Researcher: What surface does this 70-residue minibinder cover on its target, a carrier domain-containing protein from Actinomycetota?

The target sequence is: MTDQDKTLAVITQFLTRADKSTDDVSPTTGLYGDGLELDSLEAAELSAMLEDEFGNDPFSSGDELPQTVGDILAFYEVAAPA

The starting binder is: SPEARLLLRVLAKALRFLPGKYGPAVPERRYRRVQRRLRVARRAPDLRVLESIKREYKRALAIAERRASQ

Modeller: It covers a helix running from about Ser40 to Asp52, along with neighboring loops. Leu41, several alanines and Phe59 offer nonpolar surface, while Asp39, Glu45, Glu51, Asp52 and Asp57 make the site acidic. All the structures and outcomes here come from computation, so they are plausible predictions that no measurement has confirmed.

Researcher: With the starting design as the incumbent, what does Arg9 to Pro do?

Modeller: Predicted binding is much weaker. Arg9, in the binder's first helix, forms salt bridges with the target's Glu51 and Asp52 and a hydrogen bond to its Ala48 backbone. The mutant has no reliable placement, but proline probably costs both that charge pairing and the regularity of the helix.

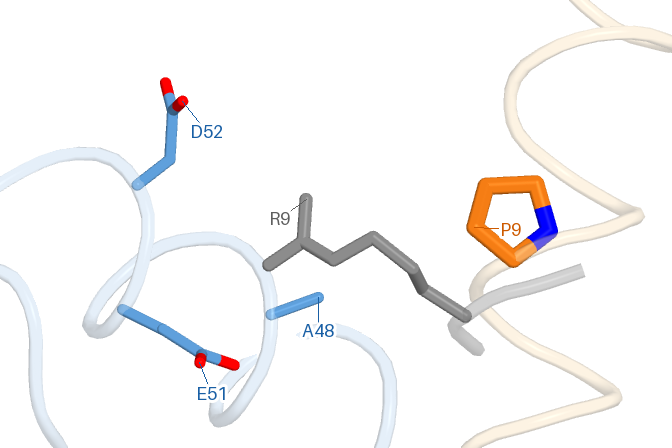
Arg9 to Pro, with the old side chain gray, the new one orange, and target Ala48, Glu51 and Asp52 blue. Here and below, any dashes link polar atoms that lie close in one sampled model; the text counts only contacts that most of the models share.

Researcher: What about Leu11 to Tyr with Arg16 to His?

Modeller: The pair is computed to be unfavorable. In the first helix, Leu11 only grazes target Leu41, and Arg16 has no lasting partner. With the mutant's position uncertain, the contacts do not explain the loss.

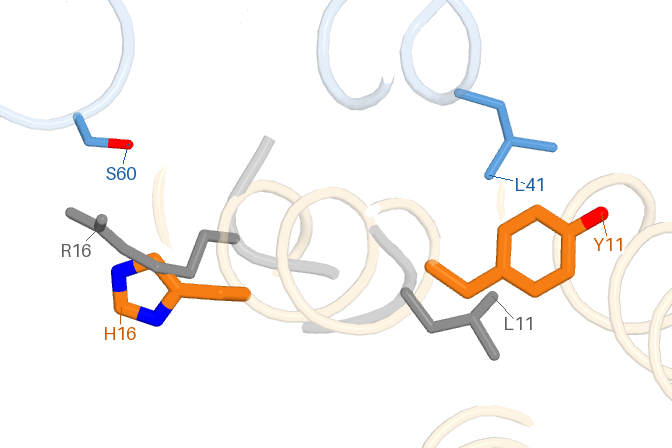
Leu11 to Tyr and Arg16 to His, with target Leu41 and Ser60.

Researcher: And Ala14 to Thr with Tyr57 to Asn?

Modeller: The modelled interface deteriorates. Both original residues rest against target Leu41, Ala14 from the first helix and Tyr57 from the third. The polar replacements may cover that leucine less well, though the mutant cannot be placed with confidence.

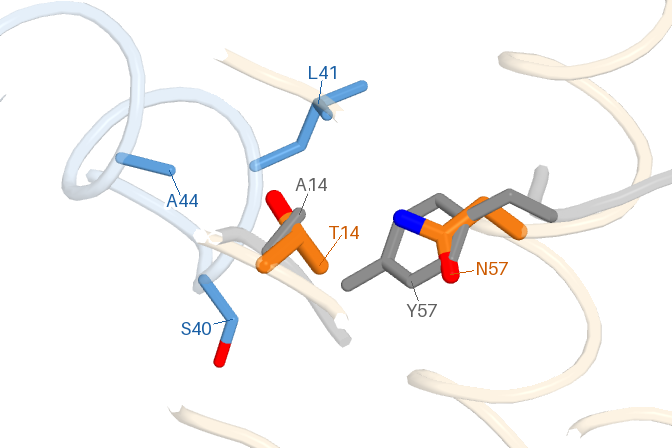
Ala14 to Thr and Tyr57 to Asn, with target Ser40, Leu41 and Ala44.

Researcher: How does Ala14 to Tyr fare alongside Tyr22 to Phe?

Modeller: Predicted binding is weaker. A tyrosine may not fit where the small alanine meets target Leu41, while binder Tyr22, which loses its hydroxyl, only brushes target Ser40. No dependable bound arrangement emerges, and the two effects cannot be separated.

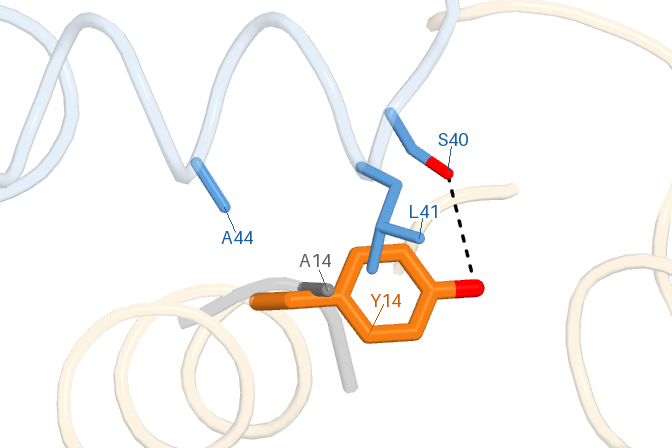
Ala14 to Tyr, with target Ser40, Leu41 and Ala44.

Researcher: What comes of Lys13 to Leu with Tyr57 to Leu?

Modeller: This mutant is computed to be strongly unfavorable. The binder's Lys13 lies across target Ala44, Ser47 and Ala48, hydrogen-bonds to Ser47 and Ser60, and pairs with Glu51 and Asp57. Leucine cannot supply those polar bonds. That is a likely cause, although Tyr57's packing against target Leu41 may also suffer and the new geometry is uncertain.

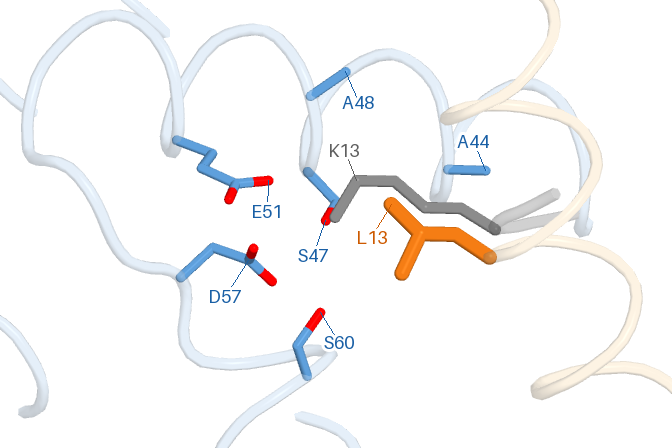
Lys13 to Leu, with target Ser47, Glu51, Asp57 and Ser60.

Researcher: Consider Ala14 to Phe with Phe17 to Ser.

Modeller: The modelled interface deteriorates sharply, leaving no trustworthy placement. Phe17, in the binder's first helix, covers target Ala43, Ala44 and Phe59. Serine would probably leave that nonpolar patch bare, while a ring at binder position 14 may crowd target Leu41.

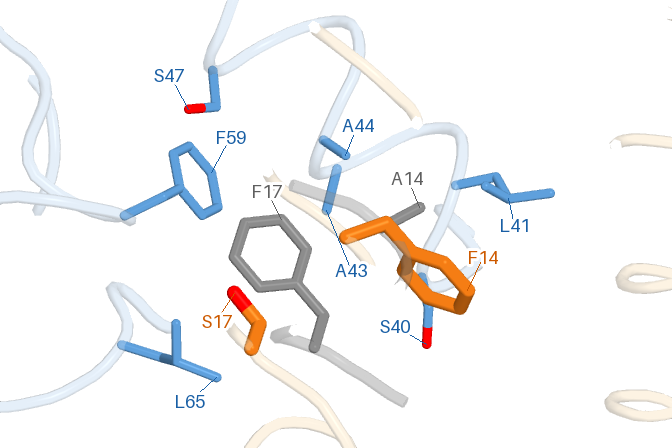
Ala14 to Phe and Phe17 to Ser, with target Leu41, Ala43, Ala44 and Phe59.

Researcher: What about Leu6 to Arg with Lys21 to Met?

Modeller: Predicted binding is stronger, and this mutant becomes the incumbent. Leu6 hardly reaches target Ala48 and Asp52, whereas arginine forms a salt bridge with Asp52, despite lying near the target's own Arg17. At the other end of the first helix, Met21 trades lysine's hydrogen bond to the target's Leu38 backbone for packing against its Tyr32, Asp39, Ser40 and Leu65.

Elsewhere, binder Tyr57 gains a hydrogen bond to target Ser40, and binder Arg9 loses its backbone bond. The added charge pair, the broader packing or both could account for the gain.

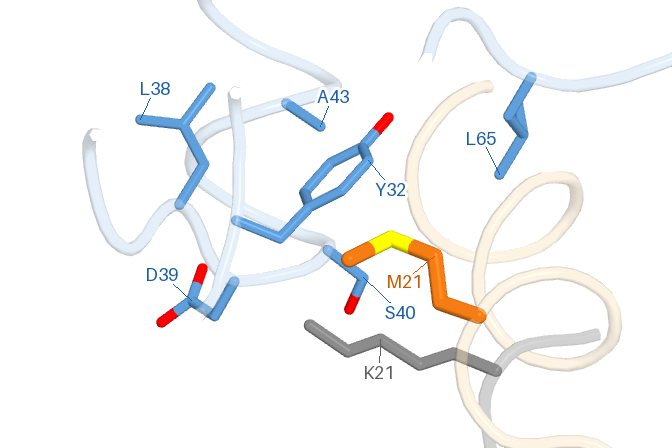
Lys21 to Met, with target Tyr32, Leu38, Asp39, Ser40 and Leu65.

Researcher: On that background, what do Ala14 to Gln and Phe17 to Ala do?

Modeller: They make predicted binding far weaker. The incumbent's Phe17 touches target Ala43, Ala44, Ser47, Phe59 and Leu65, a surface alanine cannot span. Glutamine may also be too large beside target Leu41, but the mutant's position is too uncertain to say.

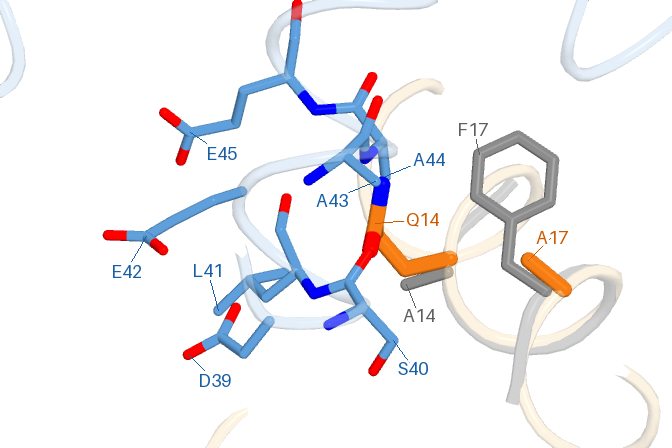
Phe17 to Ala and Ala14 to Gln, overlaid on the earlier design's pose, with target Asp39 through Glu45.

Researcher: And Arg16 to Asn with Met21 to Gln?

Modeller: Together they are computed to be unfavorable. In the incumbent, Arg16 hydrogen-bonds to the backbone of target Phe59, and the shorter asparagine finds no steady partner. Gln21 bonds to the target's Ser40 backbone but gives up methionine's packing. Either loss could matter.

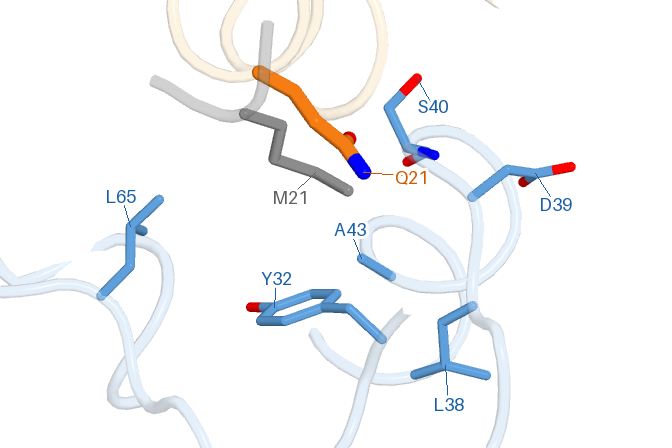
Met21 to Gln, with target Tyr32, Asp39, Ser40 and Leu65.

Researcher: What happens with Tyr22 to Asn and Tyr57 to Asn?

Modeller: Predicted binding is about the same, so the incumbent stays. Position 22 loses its faint contact with target Asp39 and Ser40, and position 57 swaps a hydrogen bond to Ser40 for packing against Leu41. Binder Leu18 and Leu61 settle against target Ser40 and Leu41 respectively, Met21 leaves target Leu65, and binder Glu65 is no longer close to target Asp39. These shifts may cancel out. Since Asn57 is tolerated here, Thr14 looks the likelier culprit in the earlier pair, although the backgrounds differ.

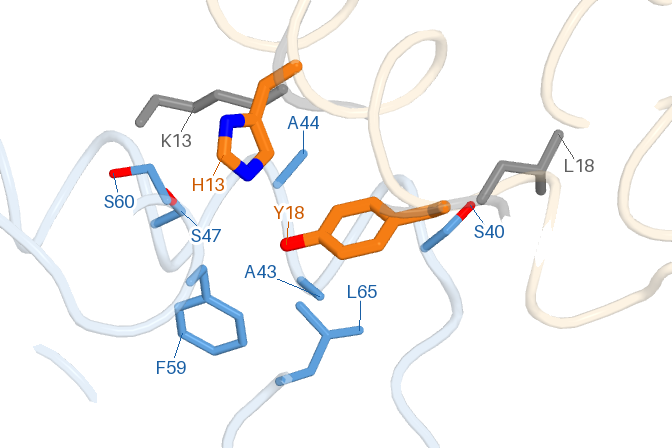
Lys13 to His and Leu18 to Tyr, with target Ser40, Ala44, Ser47 and Ser60.

Researcher: From that same incumbent, how do Lys13 to His and Leu18 to Tyr fare?

Modeller: The modelled interface deteriorates badly, and no reliable arrangement remains. Histidine is shorter than lysine and mostly uncharged, so it probably cannot maintain the salt bridges to target Glu51 and Asp57. Leu18 only skims target Ser40, but added bulk there could contribute.

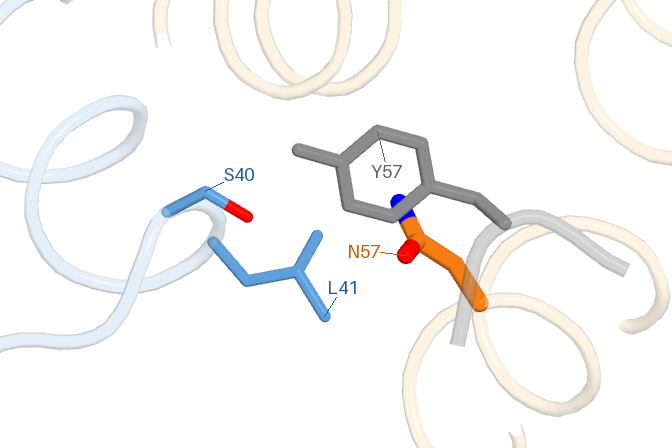
Tyr57 to Asn, with target Ser40 and Leu41.

Researcher: What about Arg6 to Glu with Phe17 to Arg?

Modeller: Predicted binding is much weaker. Glu6 puts a negative charge beside target Asp52, where there was a salt bridge. The binder's new Arg17 still touches target Phe59 and Leu65 and bonds to the Phe59 backbone, but no longer covers Ala43, Ala44 or Ser47. Binder Met21 also loses target Tyr32 and Asp39. Repulsion and poorer packing plausibly both contribute.

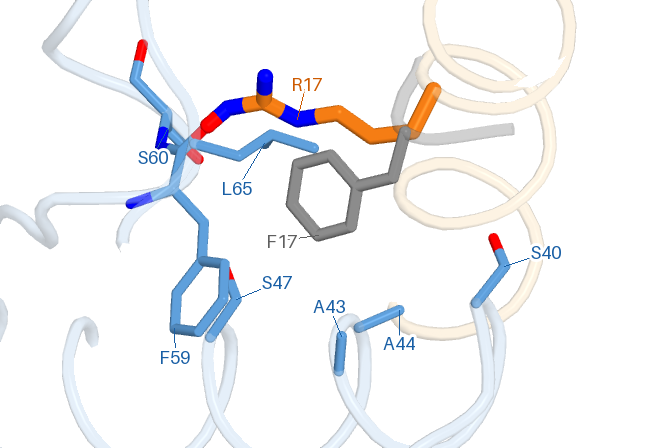
Phe17 to Arg, with target Ala43, Ala44, Ser47, Phe59 and Leu65.

Researcher: And Phe17 to Leu alone?

Modeller: This change is computed to be favorable and joins the incumbent. Leucine keeps target Ala43 and Ala44 while giving up Ser47, Phe59 and Leu65. Binder Arg9 regains its bond to the target's Ala48 backbone, and Met21 loses target Leu65. The contacts alone do not explain the gain, but a smaller nonpolar side chain may let the helix sit more comfortably.

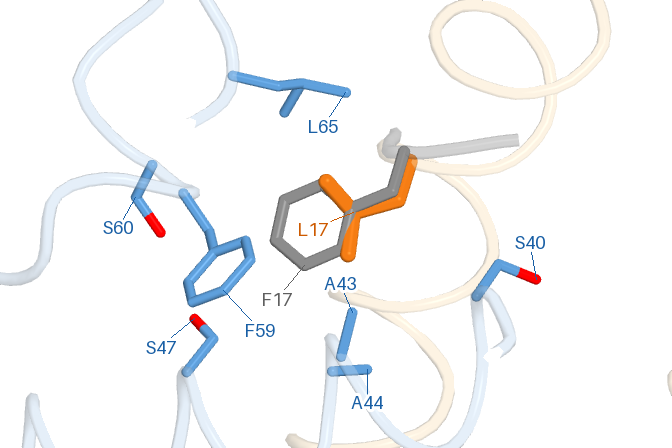
Phe17 to Leu, with target Ala43, Ala44, Phe59 and Leu65.

Researcher: What comes of Gly20 to Ile with Glu65 to Met?

Modeller: The modelled interface improves, and both changes are carried forward. Gly20 has no stable contact, whereas isoleucine reaches target Leu65. In the binder's third helix, Glu65 sits near the similarly charged target Asp39, and methionine packs against that residue instead. Binder Tyr22 also gains a hydrogen bond to the target's Ser40 backbone. Added nonpolar contact and relief of repulsion are both reasonable explanations, and neither is isolated.

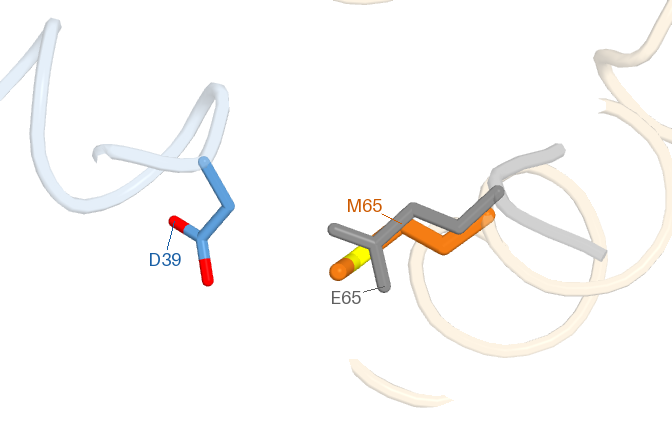
Glu65 to Met, with target Asp39.

Researcher: Consider Leu18 to Asn with Met21 to Tyr.

Modeller: That pair is computed to be strongly unfavorable. Asn18, like leucine, scarcely meets target Ser40. Tyr21 keeps target Tyr32, Asp39 and Ser40 and bonds to the Leu38 backbone, but lacks the Leu65 contact that Met21 has again in this incumbent. Binder Tyr22 loses its backbone bond and Met65 leaves target Asp39, although new packing forms against target Phe59 and Tyr32. The rigid ring may displace its neighbors, or asparagine may destabilize the helix.

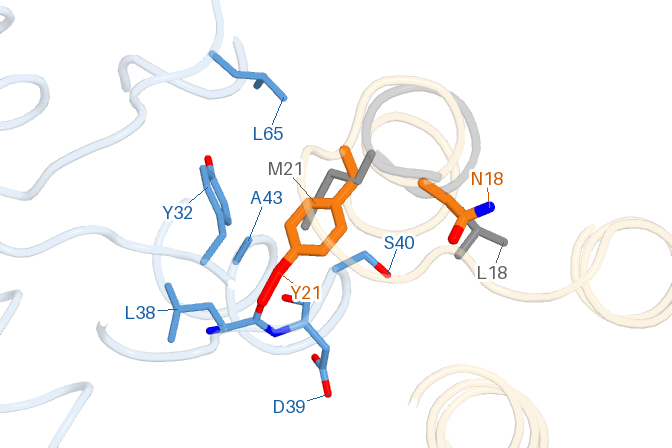
Met21 to Tyr and Leu18 to Asn, with target Tyr32, Leu38, Asp39, Ser40 and Leu65.

Researcher: What does Arg9 to Lys do?

Modeller: Predicted binding is essentially unchanged, and the incumbent keeps arginine. Lysine preserves the salt bridges to target Glu51 and Asp52 and exchanges the Ala48 backbone bond for packing against Glu51, while binder Arg6 comes to rest on target Ala48. Positive charge seems to matter more here than which residue supplies it.

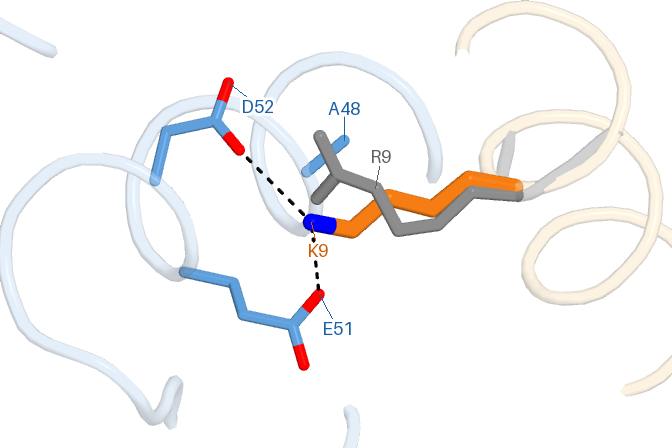
Arg9 to Lys, with target Ala48, Glu51 and Asp52.

Researcher: And Lys13 to Val with Tyr22 to Asn?

Modeller: The modelled interface deteriorates greatly. Valine retains only the packing against target Ala44, with none of lysine's salt bridges or hydrogen bonds. Asn22 loses the bond to the target's Ser40 backbone, and binder Leu17 and Met65 slip from target Ala44 and Asp39 respectively. Because Asn22 is tolerated in an earlier mutant, losing Lys13 is the more probable cause.

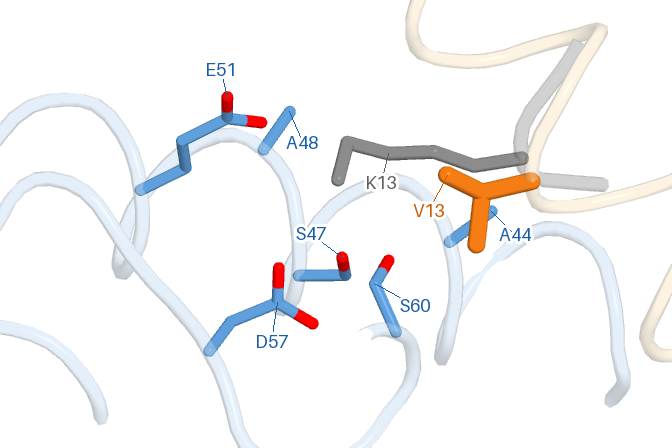
Lys13 to Val, with target Ala44, Ser47, Glu51, Asp57 and Ser60.

Researcher: Which design is best overall?

Modeller: It combines Leu6 to Arg, Phe17 to Leu, Gly20 to Ile, Lys21 to Met and Glu65 to Met. Its predicted binding is much stronger than the starting design's, and its interface is modelled with confidence.

Its sequence is: SPEARRLLRVLAKALRLLPIMYGPAVPERRYRRVQRRLRVARRAPDLRVLESIKREYKRALAIAMRRASQ

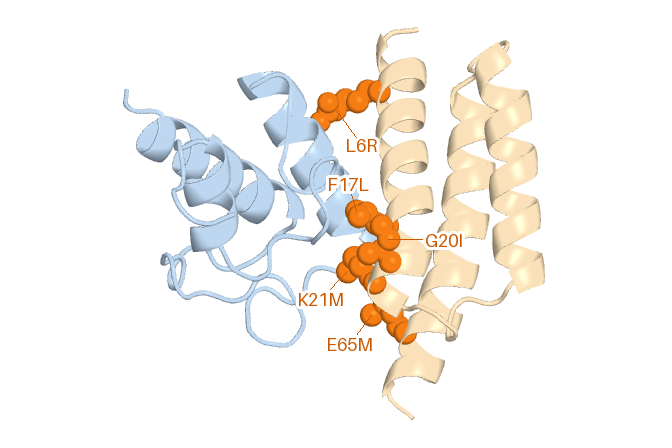
The final complex, with the target pale blue, the binder pale orange, and side chains that differ from the start as orange spheres.

Researcher: What does this target want from a binder?

Modeller: The predictions favor a first helix that presents positive charge to the target's Glu51, Asp52 and Asp57, using lysine at 13, arginine or lysine at 9, and probably arginine at 6. Along the same face they favor nonpolar packing: Val10 over target Ala44, a small alanine at 14 beside target Leu41, and leucine at 17 over target Ala43 and Ala44. Binder Ile20, Met21 and Met65 appear to suit the target's loops, though each is supported only by paired changes. The third helix covers target Leu41 and Asp39, with some latitude at binder position 57.

The predictions argue against proline at 9, replacing Lys13, enlarging Ala14, and tiny or polar residues at 17. They also suggest keeping methionine's packing at 21 rather than trading it for a hydrogen bond, and avoiding acidic side chains near the target's Asp39 or Asp52.